Designing an antibody Fv against a LytTR family transcriptional regulator

The target is a LytTR family transcriptional regulator, or possibly one domain of it. The site lies mostly on strands and loops, with two arginines from a helix, and mixes hydrophobic, polar and charged side chains.

Target sequence: MKIEMNINPDAEEKITVSAKQMTPELTEFIQEVEYRFNKPRFNGKLNDHVYPIDLQNVVQFIVIDKIVHAITAKNQQLVMSERLYQIEDSVGQQFVRISKSEIINLEFIDHLKLEPNGMVKLYMKNGNVTYASRRYLKTIKERLSL

Starting Fv: VH: QVQLQESGPGLVKPSETLSLTCTVSGFSIDEGFWHWVRQAPGKGLEWLGVIDEDGYPSYNTPFTSRLTISVDTSKNQFSLKLSSVTAADTAVYYCARFNPISTFHWGQGTLVTVSS VL: EIVLTQSPDFQSVTPKEKVTITCRASQSVEYDFHWYQQKPDQSPKLLIKHVSTLVSGIPSRFSGSGSGTDFTLTINSLEAEDAATYYCQQTYNFPGTFGQGTKLEIK

Modelled complex:
């Protein structure tokens, strides 16, 4: 792949991708570039306090009563204003959606168990246990090289 | 707040089909994992089955030939049908939702008596 | 299936005493192990999740311990309102199962 650069004080801050067609590999690359240079800034509320969310410390995003909560490594529940799909679109490859209501951080998987009925149970490093729905199993197995 | 309410006939004749509905309010039925559990009078709790958010059920082995769990997203309900019932199926039936944070949220339960 | 055996089946206890209920699993359940309280004509109420994590709103006199196959629910300084039937539950293997129950009565 050819790499071209325009470095000067008057240049527009941009990255341009030129390709004949979109491929899954190119889509993943673009998402990684967006995350690296445009890291999302989320806030979470706990009681009357608002905290910037440190994505490296987030174990899960989960919908509880129609509201997204970020669950931290210490099991704090931070209320978010974003919808789950907005979070999914903004976070990097470290995160994967496992159901209509939950996104997990792959770095916080301690181990998993393949149930005889085809479900996948996930044991998270903060002690939480959750399940992937069947719709997301292929994606999760691919991301975990199963 | 999520609330689950069981409903259906309180009396079912032997050999007929027991049919119950769980009505969910405060949350959409098309998300999460939805369970049925029962408790015979004076006895312990017995897990029956679960249905996931895409409508795929899993049943406890003794019930696989008689039990059907289904979801109706237009009514925000999920249901249980247990065929060929006997007096041994007399129990309080509970619906429940799994939540990874709080584990299970239980309905109030409904007594179903199987009697001639 | 994983069988959970509680002990004792029944216990009559004096208020303010310490109560211990045990549950043994027929195989390891790691930490997929929970305790419920059930009062007459009520649905089960989760007390302790994942062996030892006290559920929000549950009095601190309740605690859980154990690992693998042997688990204990402890009530420090029993209150009259604690008269109930207690169930252990495993969710390690499908199908999840419950113990047979332990009924506590107040003398």
């Amino acid at each position: 792949m050819k790499i071209e650069m325009n470095i000067n004080p008057d240049a527009e801050e941009k990255i341009t991708v030129s390709a004949k067609q979109m491929t899954p590999e190119l889509t993943e690359f673009i998402q990684e570039v967006e995350y690296r240079f445009n890291k999302p800034r989320f806030n979470g509320k706990l009681n009357d306090h608002v905290y910037p969310i440190d994505l490296q410390n987030v174990v899960q995003f989960i919908v509880i009563d129609k509201i997204v909560h970020a669950i931290t490594a210490k099991n704090q529940q931070l209320v978010m204003s974003e919808r789950l799909y907005q979070i999914e679109d903004s976070v990097g490859q470290q995160f994967v959606r496992i159901s209509k209501s939950e996104i997990i951080n792959l770095e916080f998987i301690d181990h998993l168990k393949l149930e005889p009925n085809g479900m996948v149970k996930l044991y998270m490093k903060n002690g939480n246990v959750t399940y992937a729905s069947r719709r997301y199993l292929k994606t999760i197995k691919e991301r975990l090289s199963l | 707040q999520v609330q689950l309410q069981e409903s259906g006939p309180g009396l079912v004749k032997p050999s007929e089909t027991l049919s119950l509905t769980c009505t969910v309010s405060g949350f959409s039925i098309d998300e999460g994992f939805w369970h049925w559990v029962r408790q015979a009078p004076g006895k312990g709790l017995e897990w029956l089955g679960v249905i996931d958010e895409d409508g795929y059920p899993s049943y406890n082995t003794p019930f696989t030939s008689r039990l059907t769990i289904s979801v109706d997203t237009s009514k925000n309900q999920f249901s249980l049908k247990l065929s060929s019932v006997t007096a041994a199926d007399t129990a309080v039936y509970y619906c429940a939702r799994f939540n990874p944070i709080s584990t299970f949220h239980w309905g109030q339960g409904t007594l179903v008596t199987v009697s001639s | 299936e994983i069988v959970l055996t509680q002990s004792p089946d029944f216990q009559s206890v004096t208020p303010k005493e310490k109560v211990t209920i045990t549950c043994r699993a027929s195989q390891s359940v790691e930490y997929d192990f929970h305790w419920y309280q059930q009062k007459p004509d009520q649905s089960p109420k989760l007390l302790i999740k994942h062996v030892s994590t006290l559920v929000s709103g549950i009095p601190s006199r309740f605690s859980g311990s154990g690992s693998g196959t042997d688990f204990t629910l402890t009530i420090n300084s029993l209150e009259a309102e604690d008269a109930a039937t207690y169930y252990c539950q495993q969710t390690y293997n499908f199908p999840g199962t419950f113990g047979q129950g332990t009924k506590l009565e107040i003398k």

All structures and effects on binding described here come from computation, not from experiment. Numbering runs sequentially along each chain rather than following an antibody scheme. Binder residues are marked heavy or light, and all others belong to the target. Each mutant is made from and compared with the current lead, initially the starting Fv.

D to K at heavy position 54, in CDR-H2, is predicted to diminish binding. The aspartate forms salt bridges with target K100 and R135. The lysine loses both and lies against R134, with its positive charge near R135. Heavy D30 picks up a salt bridge to K100, but this apparently cannot offset a charge reversal beside so many basic residues. The aspartate stays.

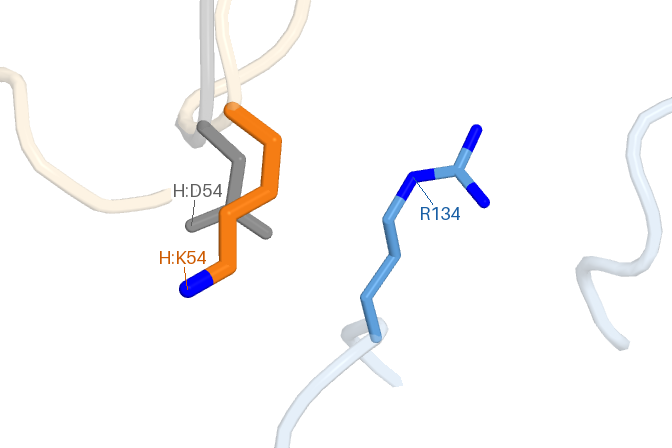
D (gray) to K (orange) at heavy position 54 beside target R134 (blue), with the old binder laid onto the new pose. Throughout, dashed lines are the polar contacts of just the one model drawn; a bond that most other predictions lack is treated as absent in the text.

With E to L at light position 30, in CDR-L1, predicted affinity is about the same. The glutamate's hydrogen bond to target H111 gives way to leucine packing against Y123, and light F94 gains contact with N117. The polar and nonpolar contacts may be of similar worth, and the mutation is not kept.

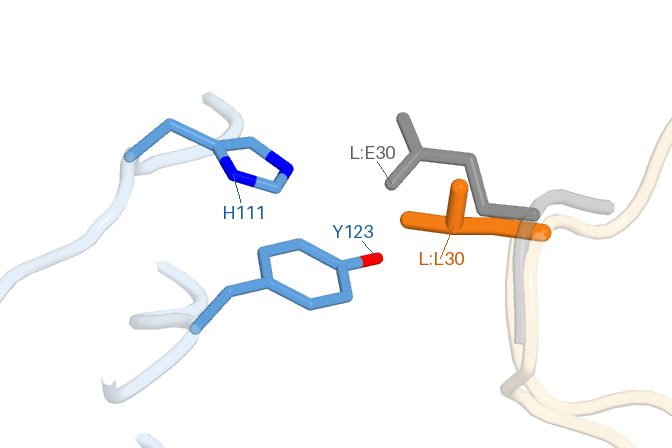
E to L at light position 30, with target H111 and Y123.

N to H at heavy position 99, in CDR-H3, is predicted to boost binding. The asparagine only grazes target I62 and I64, whereas the histidine rests on I62 and hydrogen bonds to the V63 backbone. A ring with polar nitrogens seems suited to a strand offering both hydrophobic surface and an available backbone group. Elsewhere, light F94 gains contact with N117 and heavy I101 loses contact with I71. This mutant becomes the current lead.

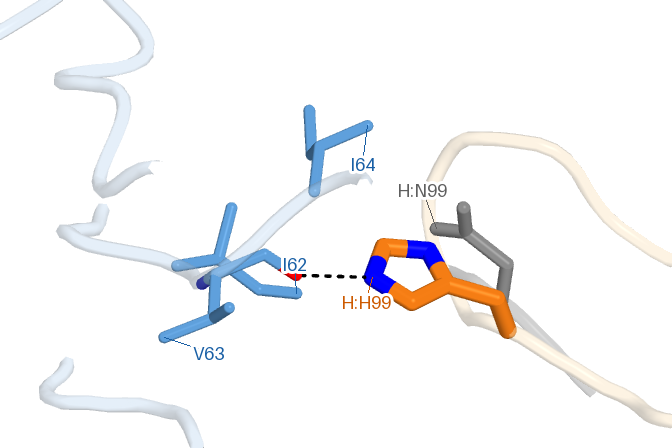
N to H at heavy position 99, with target I62, V63 and I64.

Changing D to V at light position 32, in CDR-L1, is expected to hurt. The aspartate makes a salt bridge with target K121 and both touches and hydrogen bonds to Y123. Valine packs against Y123 and V129 but can make neither polar interaction, which probably explains the cost. The hydrogen bond from light E30 to H111 also disappears. The current lead stands.

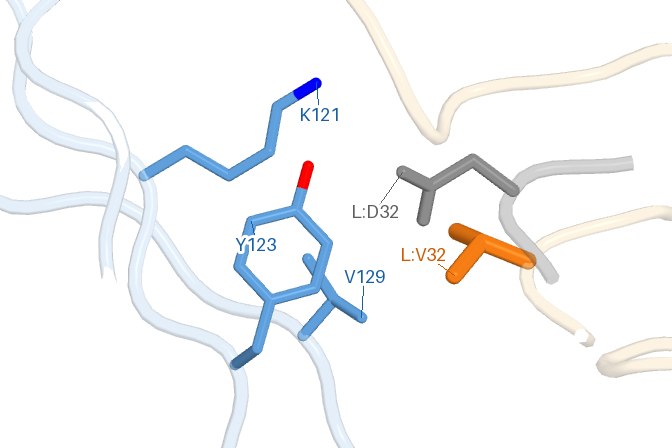
D to V at light position 32, with target K121, Y123 and V129.

For P to Y at heavy position 100, in CDR-H3, predicted affinity decreases sharply. Proline sits against target I62 and T130, while tyrosine meets Y131 instead. Its neighbors suffer too: heavy H99 loses its bond to the V63 backbone, and heavy I101 leaves I64. The compact, rigid proline may hold the loop in a shape that serves all three positions, and it is retained.

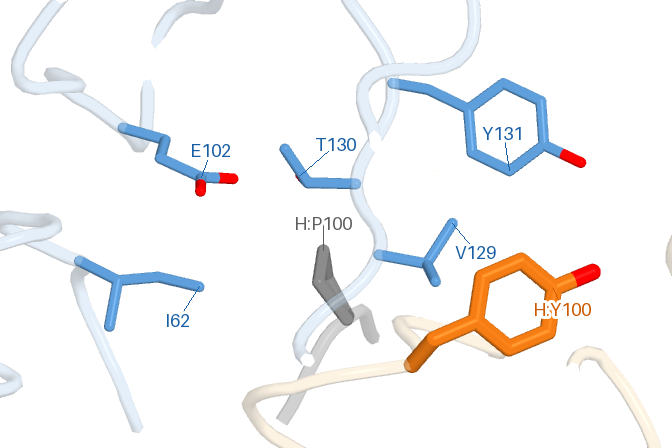
P to Y at heavy position 100, with target residues including I62, T130 and Y131.

Y to D at heavy position 56, in CDR-H2, leaves predicted affinity essentially unchanged. Tyrosine lies against target R134, and aspartate forms a salt bridge with the same residue. Arginine can partner either an aromatic ring or a carboxylate, so this looks like an even exchange. The current lead keeps its tyrosine.

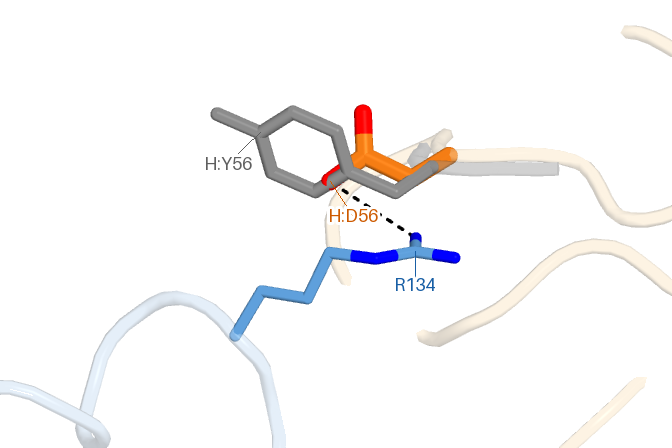
Y to D at heavy position 56, with target R134.

I to H at heavy position 101, in CDR-H3, is predicted to destabilize the complex severely. Isoleucine packs against target I62 and I64. Histidine keeps I62 and hydrogen bonds to Q60 and E102, but gives up I64. Contacts shift elsewhere too, with new salt bridges forming while heavy E53 loses its hold on S99 and K100. The added polar contacts seem a poor substitute for the original fit, and the mutant is dropped.

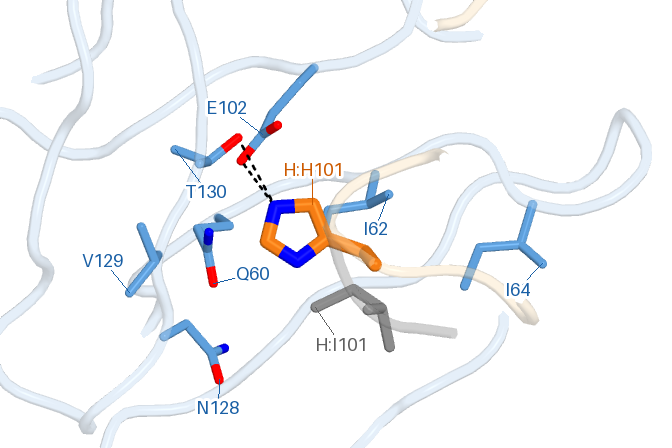
I to H at heavy position 101, with target residues including Q60, I62, I64 and E102.

F to T at light position 94, in CDR-L3, is expected to neither help nor hurt. Phenylalanine touches target N117 and uses its backbone to hydrogen bond to E115. Threonine loses the N117 contact but still bonds to E115, suggesting that the ring adds little here. The mutation is not carried forward.

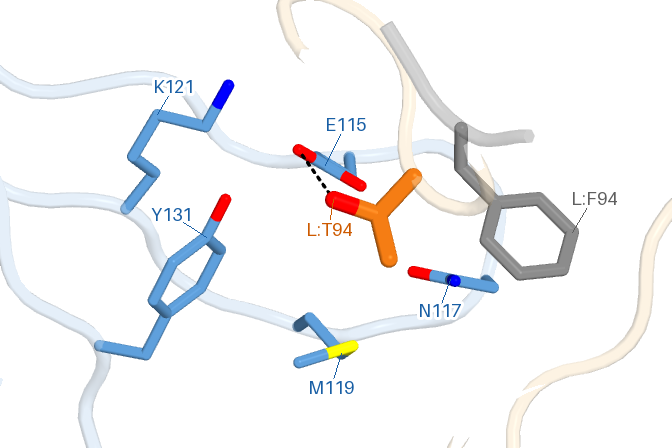
F to T at light position 94, with target residues including E115 and N117.

With D to F at light position 32, predicted affinity is far lower. The mutant cannot be placed reliably on the target, so there are no new contacts to interpret. Phenylalanine, like valine, cannot reproduce the aspartate's polar bonds to target K121 and Y123, and its bulk may add crowding. The aspartate remains.

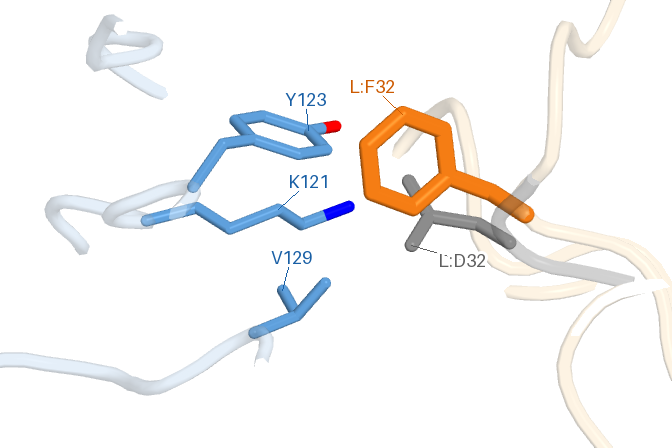
D to F at light position 32, with the mutant laid onto the earlier design's pose beside target K121, Y123 and V129.

Mutating I to K at heavy position 101 is predicted to diminish binding. Lysine still lies against target I62 and I64, so the contacts alone do not explain the result. Placing a charge on this hydrophobic patch may be costly, and both this and the histidine mutant point to a preference for a nonpolar side chain. The isoleucine stays.

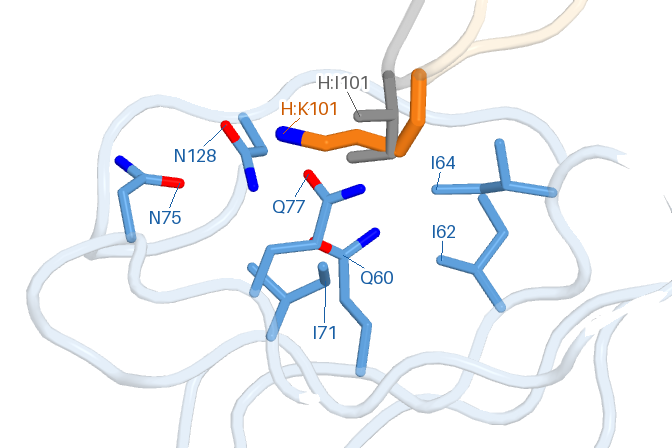
I to K at heavy position 101, with target residues including I62, I64 and I71.

For E to D at heavy position 53, in CDR-H2, predicted affinity increases. The shorter residue gives up packing against target S99 and S133, keeps the hydrogen bonds to S133 and the K100 backbone, and adds one from its own backbone to K100. Heavy D30 also gains a salt bridge with K100, and heavy E31 meets V63. The shorter acid may let both loops settle more snugly. This mutant, which also carries heavy H99, becomes the current lead.

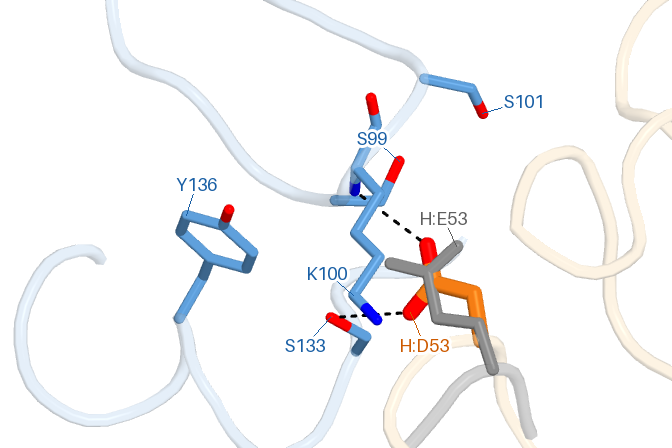
E to D at heavy position 53, with target residues including S99, K100 and S133.

D to N at heavy position 52, in CDR-H2, is expected to hurt badly. In the current lead, the aspartate touches target S133 and hydrogen bonds to the R134 backbone. Asparagine does neither and merely brushes M119, while heavy D53 loses its backbone bond to K100. Since the two side chains are nearly the same size, the carboxylate's charge and ability to accept hydrogen bonds probably matter. The mutation is discarded.

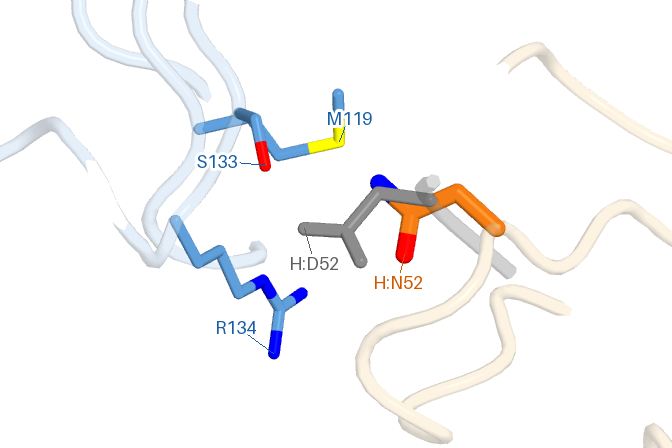
D to N at heavy position 52, with target M119, S133 and R134.

S to Q at heavy position 58, in CDR-H2, makes no appreciable difference to predicted affinity. Both residues touch and hydrogen bond to target N117. The longer glutamine also reaches M119, without evident benefit, so the serine is kept.

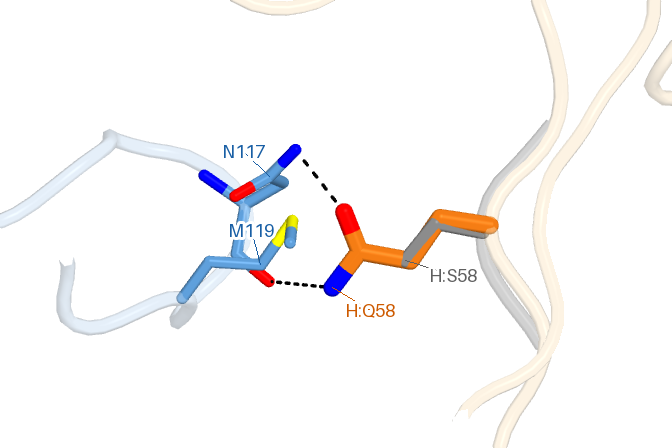
S to Q at heavy position 58, with target N117 and M119.

After P to S at heavy position 57, also in CDR-H2, predicted affinity holds steady. Neither residue makes a consistent contact with the target, and the loop appears not to need proline's rigidity here. The current lead is unchanged.

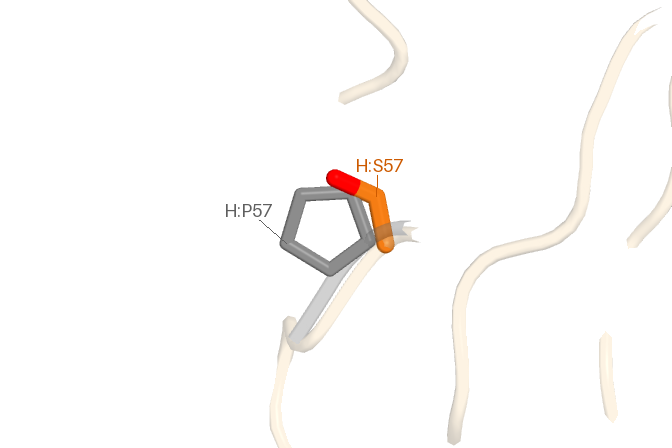
P to S at heavy position 57, with no target residue near enough to draw.

G to W at light position 96, in CDR-L3, is predicted to leave binding much as it is. Glycine has no lasting target contact, whereas tryptophan reaches target Y131. Nearby, light F94 gains packing against E115, M119 and Y131 but loses its backbone hydrogen bond to E115. The gains and the loss may cancel, and the mutation is not adopted.

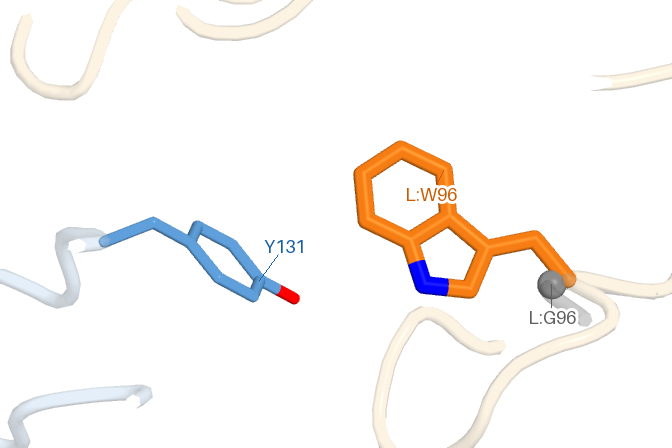
G to W at light position 96, with target Y131.

Changing S to L at heavy position 102, in CDR-H3, is expected to have little effect. Serine does not consistently engage the target, while leucine lies against target I64. This extra hydrophobic contact may be too peripheral to matter, and the serine stays.

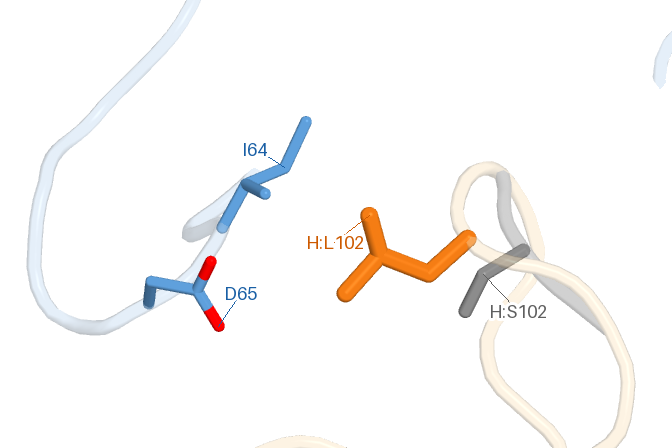
S to L at heavy position 102, with target I64 and D65.

With D to E at heavy position 54, predicted affinity is roughly level. In the current lead, aspartate forms a salt bridge with target K100 and touches R135. Glutamate touches both and moves the salt bridge to R135. Taken with the lysine mutant, this suggests that charge matters more than length here. The aspartate is retained.

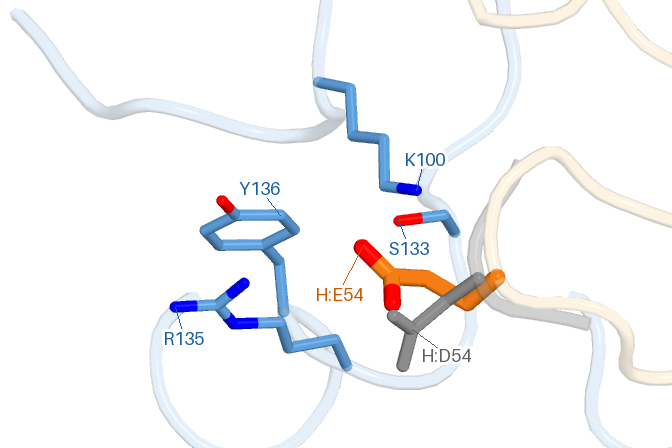
D to E at heavy position 54, with target K100, S133, R135 and Y136.

The best design overall carries N to H at heavy position 99 and E to D at heavy position 53. Its predicted affinity is far higher than that of the starting Fv, and its interface is modelled with confidence.

Final Fv: VH: QVQLQESGPGLVKPSETLSLTCTVSGFSIDEGFWHWVRQAPGKGLEWLGVIDDDGYPSYNTPFTSRLTISVDTSKNQFSLKLSSVTAADTAVYYCARFHPISTFHWGQGTLVTVSS VL: EIVLTQSPDFQSVTPKEKVTITCRASQSVEYDFHWYQQKPDQSPKLLIKHVSTLVSGIPSRFSGSGSGTDFTLTINSLEAEDAATYYCQQTYNFPGTFGQGTKLEIK

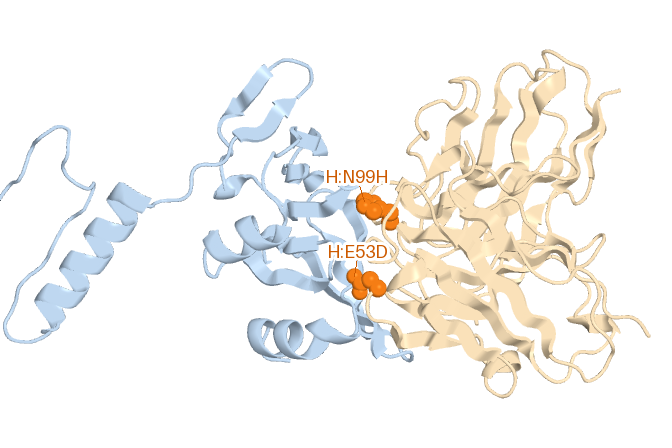
The whole final complex, with the target pale blue, the binder pale orange and the side chains that differ from the start as orange spheres.

Against this target, the predictions favor an acidic CDR-H2 facing K100, S133, R134 and R135: aspartate over asparagine at heavy 52, aspartate over glutamate at heavy 53, and either acid at heavy 54. Along target I62, V63 and I64, they favor a CDR-H3 with histidine at heavy 99 to pack and bond to the backbone, proline at heavy 100, and nonpolar isoleucine at heavy 101. At light 32, they favor an aspartate that pairs with target K121 and Y123.

Heavy 56, 57, 58 and 102 and light 30, 94 and 96 each tolerate the one substitution tried, and added contact there brings no predicted gain. The changes to avoid, according to the predictions, are removing the charge at heavy 52, reversing it at heavy 54, putting a bulky aromatic at heavy 100, making heavy 101 polar or charged, and making light 32 hydrophobic.